# A nanobody against an Armatimonadota ATP-binding protein

The nanobody covered a mostly helical surface of an ATP-binding protein from an Armatimonadota bacterium, where hydrophobic side chains lay among charged ones. All structures and binding effects described here were computed, not measured.

Target sequence: MAQAESIAVEFTAAPEYVAVARRVVEVVGARAGLAPLQLEDLQIAVSEVCNRLVTAAHAAHAEGQAVTVRFWLEGDSVVAEMGGRGEPTAAALAHLLDDEFPTFLLRRLVDDVTLTQTPHGPVLRLLKKRQGPLP

Starting nanobody: QVQLVESGGGLVQPGGSLRLSCVDSRSIISTSISNWYRQAPGKERELVAALTTSGREIYADSVKGRFTISRDNAKNTVYLQMRDLKPEDTAVYYCNLRPLSGFDPDPWGQGTQVTVSS

Co-folded model of the target and the binder:
């Protein structure tokens, strides 16, 4: 993934499918040159966001809703962007950074966390920079 | 009924040490982010430490360098080693687990009281 490419996955909001997002992070991050610990950090961050969306859908009895994750490269950085289709998941995402735990965790695992409103609802953007070599 | 049980609190002098334990009957510590929170009288509950499944330790600035989070997967136990305790560390301490896949964490336990006073 040295060039600008994007990979998008969409899955039913169920816990077993969060692992799909983690596998894509593994592939995309390895190709971008993330160190093993950086890969793990990004996998954990993506999992936390996806799990909160799945949990919101489950609590609202809307398990048929989809969770979307898009991945691309910006320079030496991997970007993961997550969204949900439907009100429970969109609401959970819009307020995710109001909760102390996800804010605490995400800010320590990735280099940037941005919540953006789009015509299709809110999206959460995570950026993980490739760790530069130390001479 | 699955519960988290905190223990190890007590009364200590400033500069003292305590080791808190959190036992999880579900045996899910290895697949969860482990957390310690505290709540001082009249204040909101605050996150003080987290331990990721990979072993990355994350601390609030107020406790960094003084507290160490760890786990023993075989004993289903998460620890918080507290050193150089200060009066402002006085609080009820709670543990919490967040699975990497699945639903929200279980309800809070009763916690364990830590009191730092001369």
């Amino acid at each position: 993934m040295a060039q600008a490419e994007s990979i998008a996955v969409e899955f039913t909001a169920a816990p077993e499918y969060v692992a799909v997002a983690r596998r894509v992070v593994e592939v995309v991050g390895a190709r971008a040159g993330l160190a093993p610990l950086q890969l793990e950090d990004l996998q954990i961050a993506v999992s936390e966001v996806c799990n909160r969306l799945v949990t919101a859908a489950h609590a609202a009895h809307a398990e048929g809703q989809a969770v979307t994750v898009r991945f691309w490269l910006e320079g030496d950085s991997v970007v993961a962007e997550m969204g949900g289709r439907g009100e429970p998941t969109a609401a959970a995402l819009a307020h995710l950074l109001d909760d102390e735990f996800p804010t605490f965790l995400l800010r320590r695992l990735v280099d940037d966390v941005t919540l953006t409103q789009t015509p299709h609802g809110p999206v959460l953007r995570l950026l993980k920079k490739r760790q530069g070599p130390l001479p | 009924q699955v519960q988290l049980v905190e223990s190890g609190g007590g009364l200590v002098q400033p500069g003292g040490s305590l080791r808190l334990s959190c036992v999880d009957s579900r045996s899910i510590i290895s697949t969860s982010i482990s957390n310690w929170y505290r709540q001082a009288p009249g204040k909101e509950r605050e996150l003080v430490a987290a331990l990721t499944t990979s072993g990355r330790e994350i601390y609030a600035d107020s406790v960094k360098g003084r507290f160490t989070i760890s786990r023993d997967n075989a004993k289903n136990t998460v620890y918080l080693q507290m050193r150089d305790l200060k009066p402002e560390d006085t609080a009820v301490y709670y543990c919490n687990l967040r699975p990497l896949s699945g639903f929200d964490p279980d309800p809070w336990g009763q916690g364990t009281q830590v009191t730092v006073s001369s």

Numbering is sequential along each chain and follows no antibody scheme. Substitutions always refer to the binder.

## Trial 1: I33F, I58F, D104G

According to the model, I33F, I58F and D104G together likely diminished binding. In CDR1, F33 kept target F101 but traded I44 for L105. In CDR2, F58 added target L109, while CDR3 position 104 lost a glancing contact with target T55. Binder R56 and D61 both lost polar links to target R108, which may have outweighed the new packing.

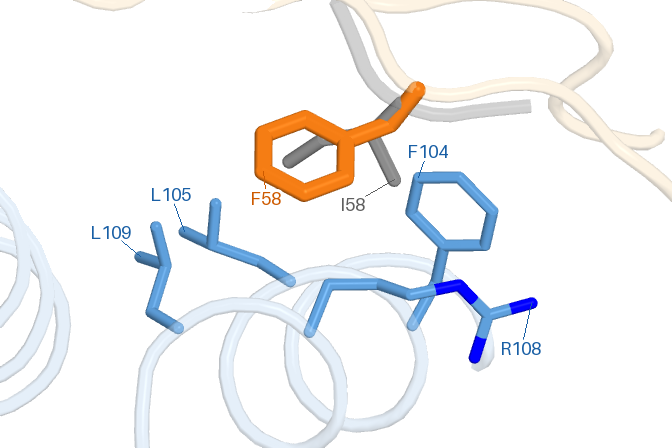
I58F near target F104, L105, R108 and L109, with the old side chain gray, the new one orange and target residues blue. These views use one predicted model apiece and draw its polar contacts as dashes; some don't hold up in repeat predictions, and the text doesn't count them.

## Trial 2: T53F, G102L

Versus the best design so far, the T53F/G102L variant was predicted to be the weaker binder. In CDR2, F53 lay against target E40 and I44, where threonine had only grazed I44. In CDR3, L102 lost faint contacts with target P15 and T55. These changes did not clearly explain the decline.

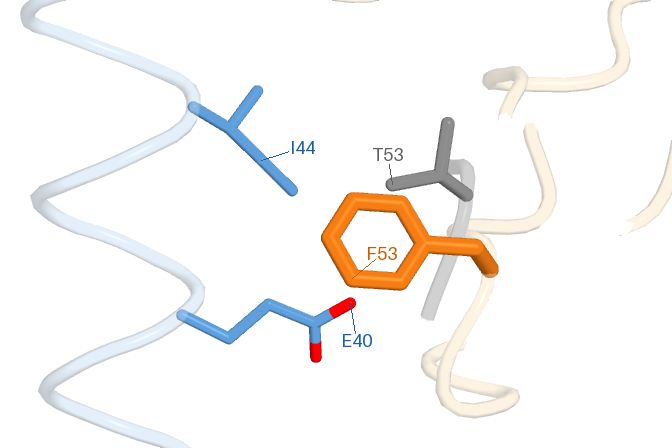
T53F beside target E40 and I44.

## Trial 3: I33W, I58W, S101W

The computed binding outlook for I33W, I58W and S101W was strongly negative. The isoleucines had covered target I44, F101, F104 and R108, and the CDR3 serine had hydrogen-bonded to target R22. No reliable pose emerged, perhaps because three tryptophans were too bulky together.

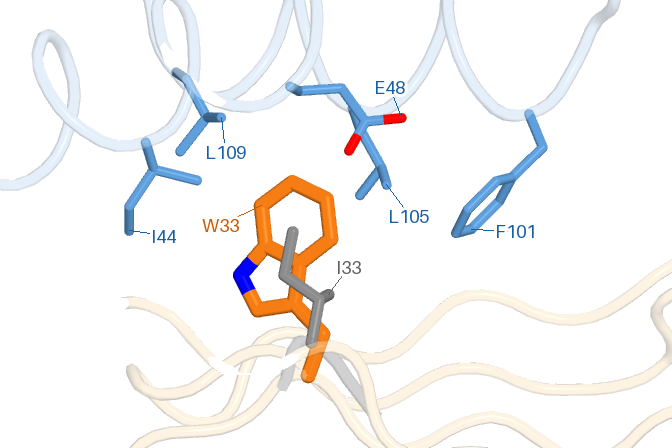
I33W among target I44, E48, F101, L105 and L109.

## Trial 4: S101G, G102I

Against the target, S101G with G102I made for a worse predicted binder. Glycine removed the serine's hydrogen bond to target R22, and neither new CDR3 residue held a steady contact. The loop appeared to have given up an interaction without replacing it.

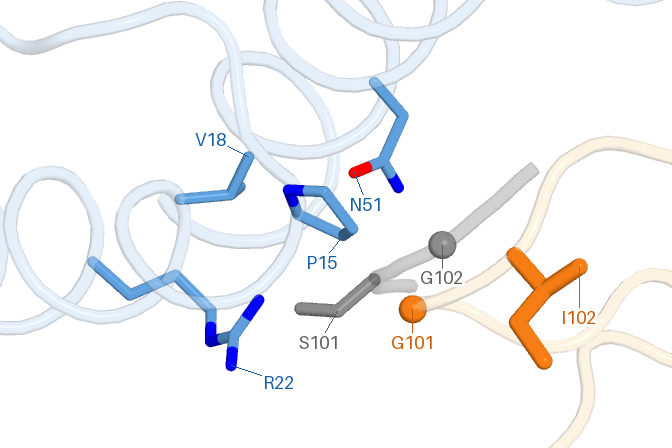
S101G and G102I near target P15, V18, R22 and N51.

## Trial 5: I33F

The model indicated that I33F alone likely weakened binding. Isoleucine had rested against target I44 and F101. With the larger aromatic ring in CDR1, the binder could not be placed reliably, leaving no new contacts to interpret.

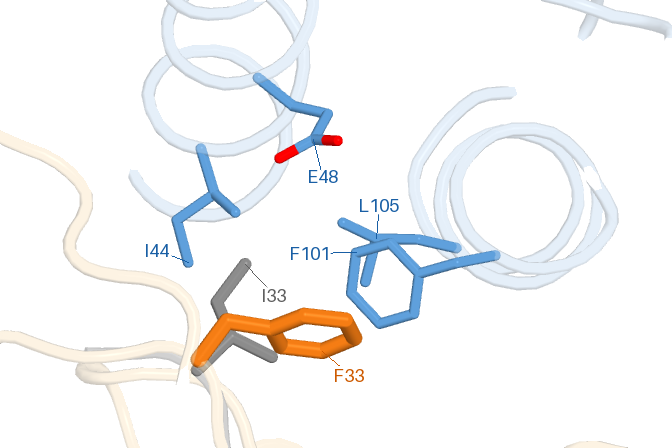
I33F laid onto the earlier design's pose, near target I44, E48, F101 and L105.

## Trial 6: R56E

Compared with the best design so far, R56E was expected to bind more weakly. The CDR2 arginine had formed a salt bridge with target D41 and a hydrogen bond to the target R108 backbone. Glutamate instead put a negative charge beside D41, a plausible source of repulsion. The pose shifted, and a new salt bridge from binder E44 to target R52 apparently did not compensate.

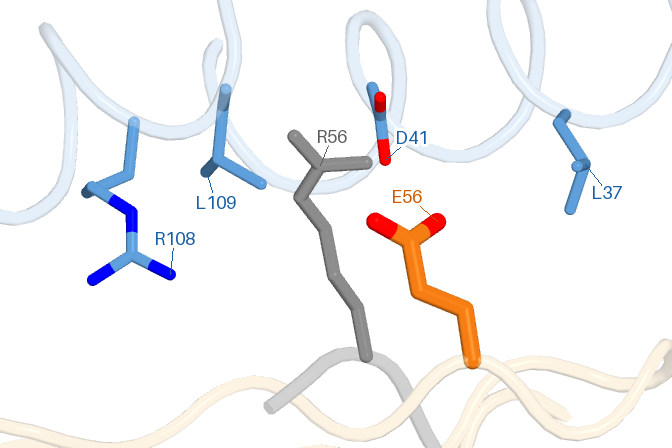
R56E near target L37, D41, R108 and L109.

## Trial 7: R98F, F103P

For R98F with F103P, the predicted outlook was very poor. In CDR3, R98 had paired with target E48 and leaned on F101, while binder F103 had met target P15 and H58. The variant had no dependable pose, and the two effects could not be separated.

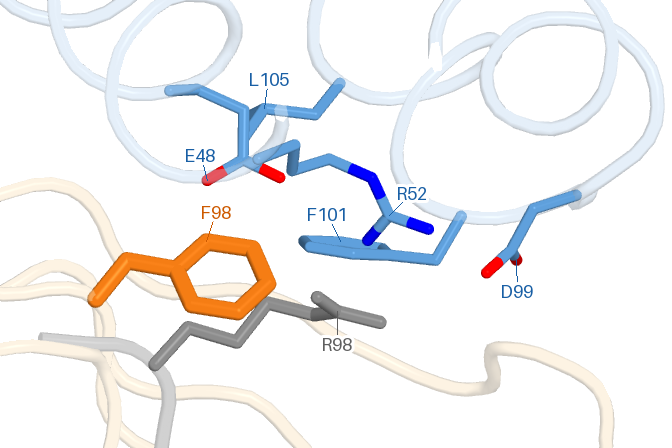
R98F among target E48, R52, D99, F101 and L105.

## Trial 8: R56F, P99K

R56F and P99K made for a far worse binder in the model. Phenylalanine could not preserve the salt bridge to target D41. Lysine replaced a rigid CDR3 proline whose backbone had hydrogen-bonded to target N51. Either could have contributed, but the pose was too uncertain to tell.

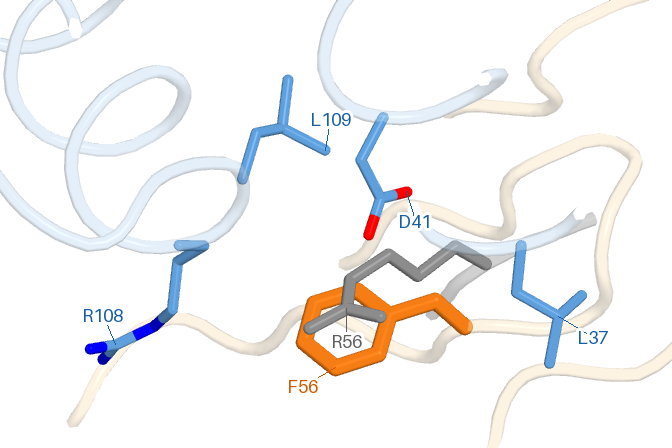
R56F near target L37, D41, R108 and L109.

## Trial 9: A50W

By the model's account, A50W likely reduced binding. The CDR2 alanine had only brushed target F104, whereas tryptophan reached I44 and L105. As in trial 1, binder R56 and D61 lost their links to target R108, suggesting that added bulk disturbed nearby polar contacts.

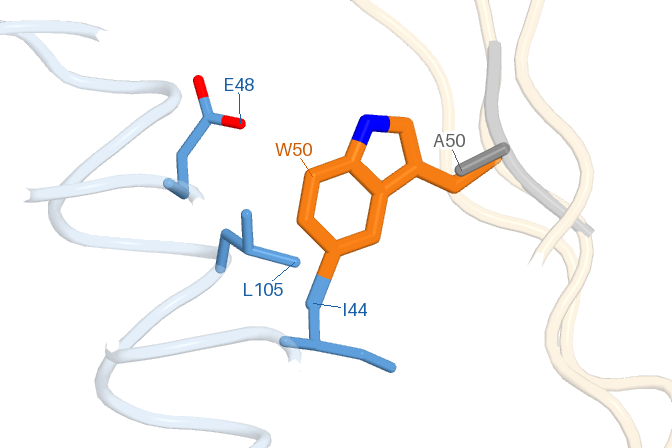
A50W near target I44, E48 and L105, with the old binder laid onto the new pose.

## Trial 10: T52V, F103L

Versus the best design so far, still the starting sequence, T52V/F103L was predicted to be the stronger binder. In CDR2, valine kept the contact with target I44 while replacing a hydroxyl with a methyl, plausibly a better match for that hydrophobic partner. Position 103 lost its packing against target P15 and H58, and binder S54 lost its hydrogen bond to target E40, so the contacts did not readily explain the gain. Both substitutions were carried forward.

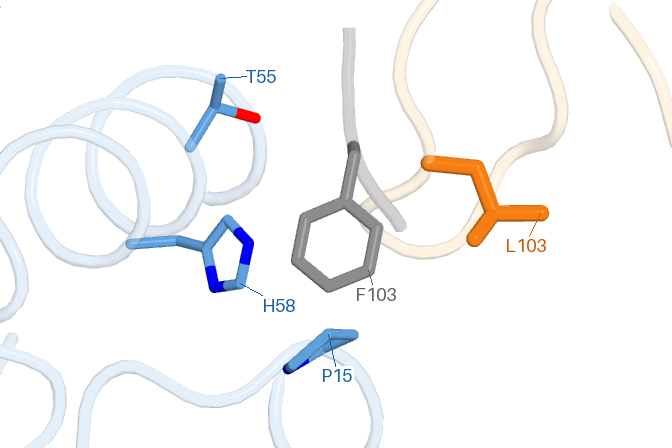
F103L near target P15, T55 and H58.

## Trial 11: L100P, S101G, G102E

The modelled binding outlook for L100P, S101G and G102E was positive. This CDR3 stretch had hydrogen-bonded to target R22 and N51 and touched I44. Now P100 made only light contacts, while the G101 backbone bonded to target E48 and T55, and the E102 backbone to target R52. Binder R56 gained packing against target I44 and L109, as did binder I58 against target L105.

Rigid proline beside flexible glycine may have reshaped the loop, which could explain why S101G fared differently in trial 4. All three were kept, though none could be credited alone.

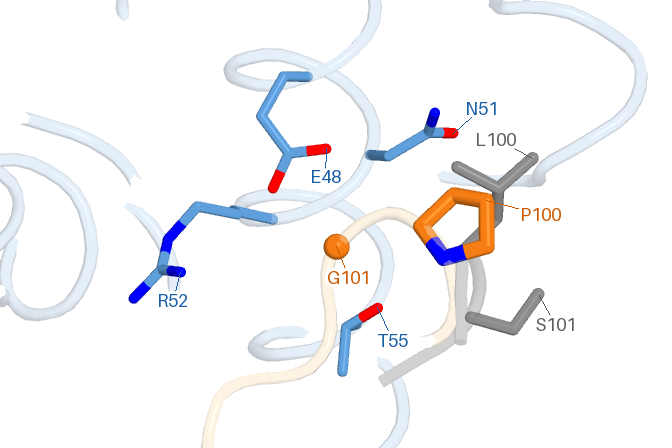
S101G and L100P near target E48, N51, R52 and T55, with the old binder laid onto the new pose.

## Trial 12: L103P

L103P made for an essentially unchanged predicted binder. The CDR3 leucine now lay against target R52, T55 and A56, of which proline kept only R52. Binder R98 also lost its salt bridge, by then with target D99. These losses seemed to cost little, but L103 was retained.

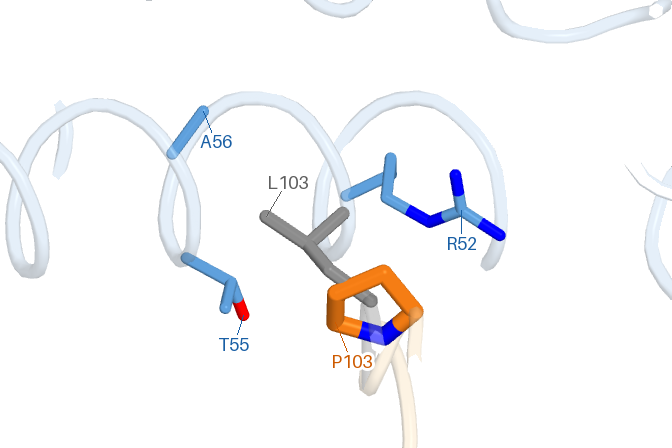
L103P beside target R52, T55 and A56.

## Trial 13: I33M, R56M, L103E

The model suggested that I33M, R56M and L103E greatly diminished binding. The old residues had packed against target F101, paired with D41 and covered R52, T55 and A56, respectively. No trustworthy pose remained. Losing the charge at position 56 was one possible cause, consistent with trials 6 and 8.

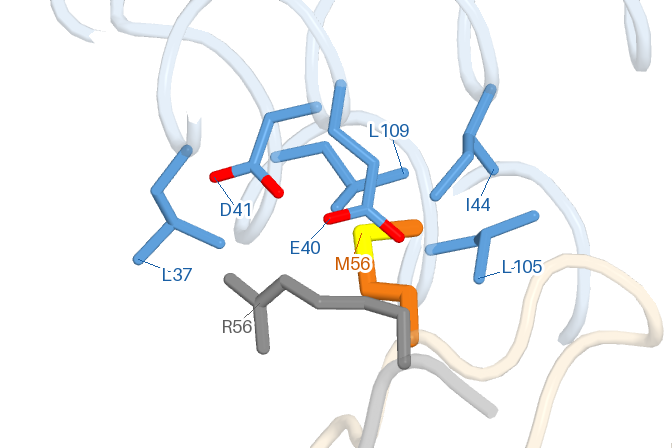
R56M laid onto the earlier design's pose, near target D41, I44 and L109.

## Trial 14: I58V, R98L

Beside the best design so far, I58V/R98L was computed to be much the weaker binder. I58 had spanned target F104, L105, R108 and L109, and binder R98 had engaged target D99 and F101. Valine offered less reach and leucine no charge, but without a credible pose the cause stayed open.

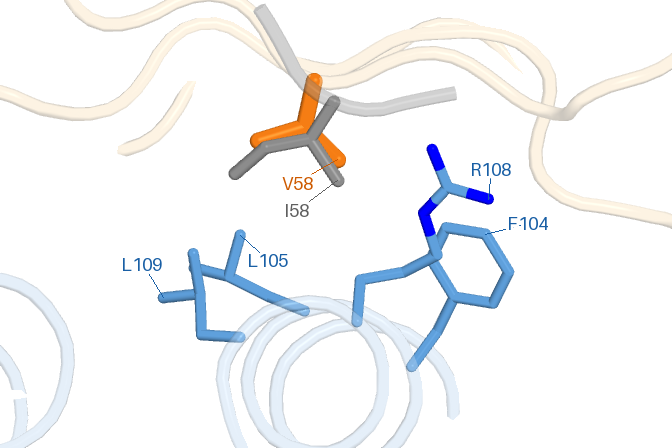
I58V among target F104, L105, R108 and L109.

## Trial 15: I33D, N35D, V52T

With I33D, N35D and V52T, the predicted outlook was sharply negative. Both CDR1 residues had contacted target F101, and binder V52 had met target I44. The pose became uncertain, possibly because two carboxylates were costly to bury against a hydrophobic patch near target E48.

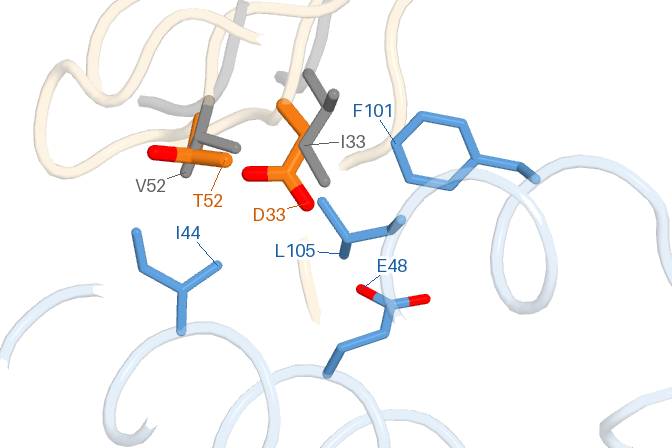
V52T and I33D near target I44, E48, F101 and L105.

## Trial 16: N35K

N35K made for a far worse modelled binder. Lysine still touched target F101, but binder R56 lost target I44 and L109, and binder I58 also lost L109. Binder R56 and K64 came near like charges at target K128 and R108, respectively. The longer, charged side chain may have unsettled the interface, even though binder R98 regained its salt bridge with target E48.

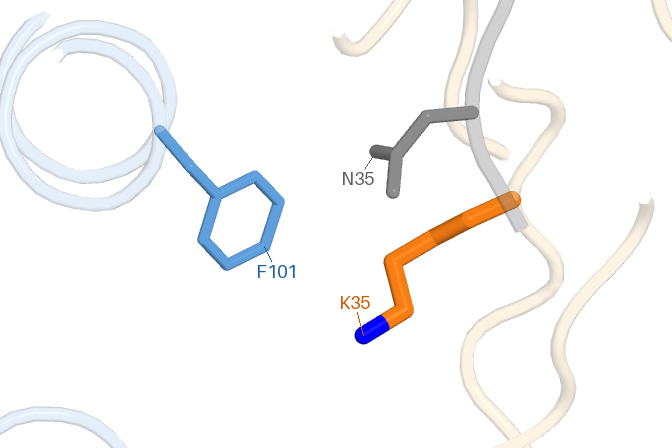
N35K beside target F101.

## Trial 17: I58L, R98Y

From the model's estimate, I58L with R98Y likely lowered binding. Leucine kept the isoleucine's partners, and tyrosine kept target F101 but lost the salt bridge to D99. Binder R56 also came away from target I44 and L109. These losses may have outweighed added packing by binder I33, L47 and A50.

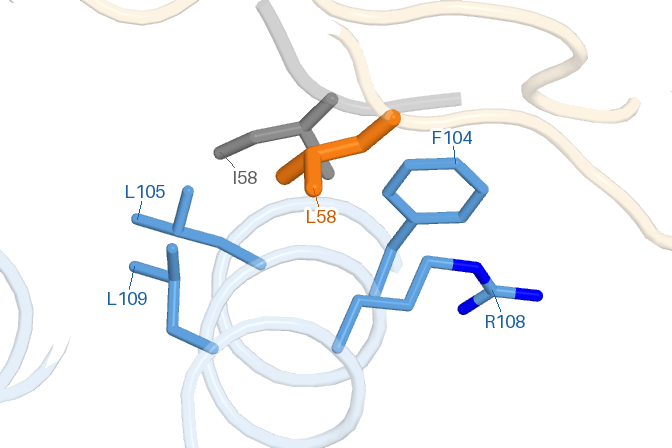
I58L among target F104, L105, R108 and L109.

## Trial 18: I33F

Versus the best design so far, I33F was predicted to be the stronger binder, and it was kept. Isoleucine had packed only against target F101, whereas phenylalanine also reached E48 and L105. The same substitution had hurt in trial 5, so the intervening CDR2 and CDR3 changes may have made room for the ring.

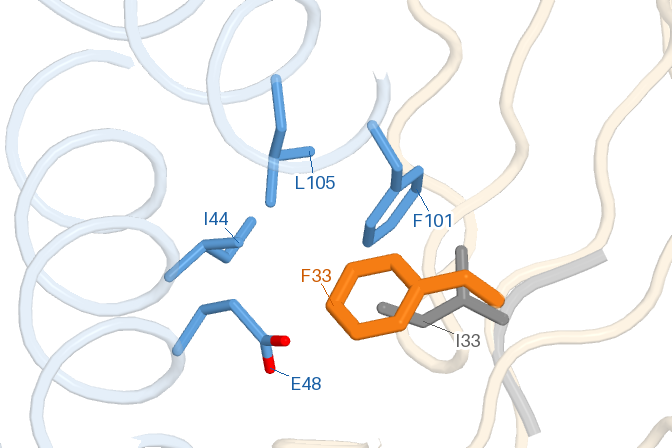
I33F among target I44, E48, F101 and L105.

## The final design

The best design overall combined I33F, T52V, L100P, S101G, G102E and F103L. It had a confidently modelled interface and was predicted to bind far better than the start.

Final sequence: QVQLVESGGGLVQPGGSLRLSCVDSRSIISTSFSNWYRQAPGKERELVAALVTSGREIYADSVKGRFTISRDNAKNTVYLQMRDLKPEDTAVYYCNLRPPGELDPDPWGQGTQVTVSS

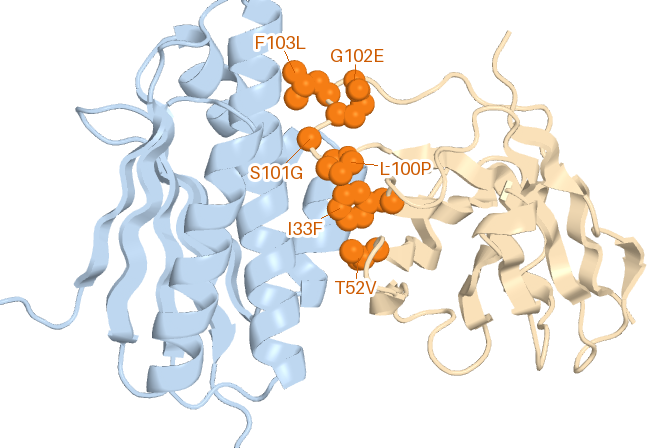
The final complex, with the target pale blue, the binder pale orange and side chains that differ from the start as orange spheres.

## What this target wants

The predictions favored hydrophobic coverage of target I44, F101, F104, L105 and L109, supplied by binder F33, L47, V52 and I58, with compact, neutral N35 alongside. They favored arginines at binder positions 56 and 98, which paired with target D41 and D99 while also packing against the hydrophobic patch. In CDR3, they preferred P100, G101 and E102 together, offering backbone hydrogen bonds to target E48, R52 and T55. Position 103 accepted leucine or proline.

The predictions disfavored lysine at 35, tryptophan at 50, and every variant that removed either arginine or put acids in CDR1, although most of those carried several substitutions. Extra bulk was no dependable gain: phenylalanine at 33 helped only after CDR2 and CDR3 had changed.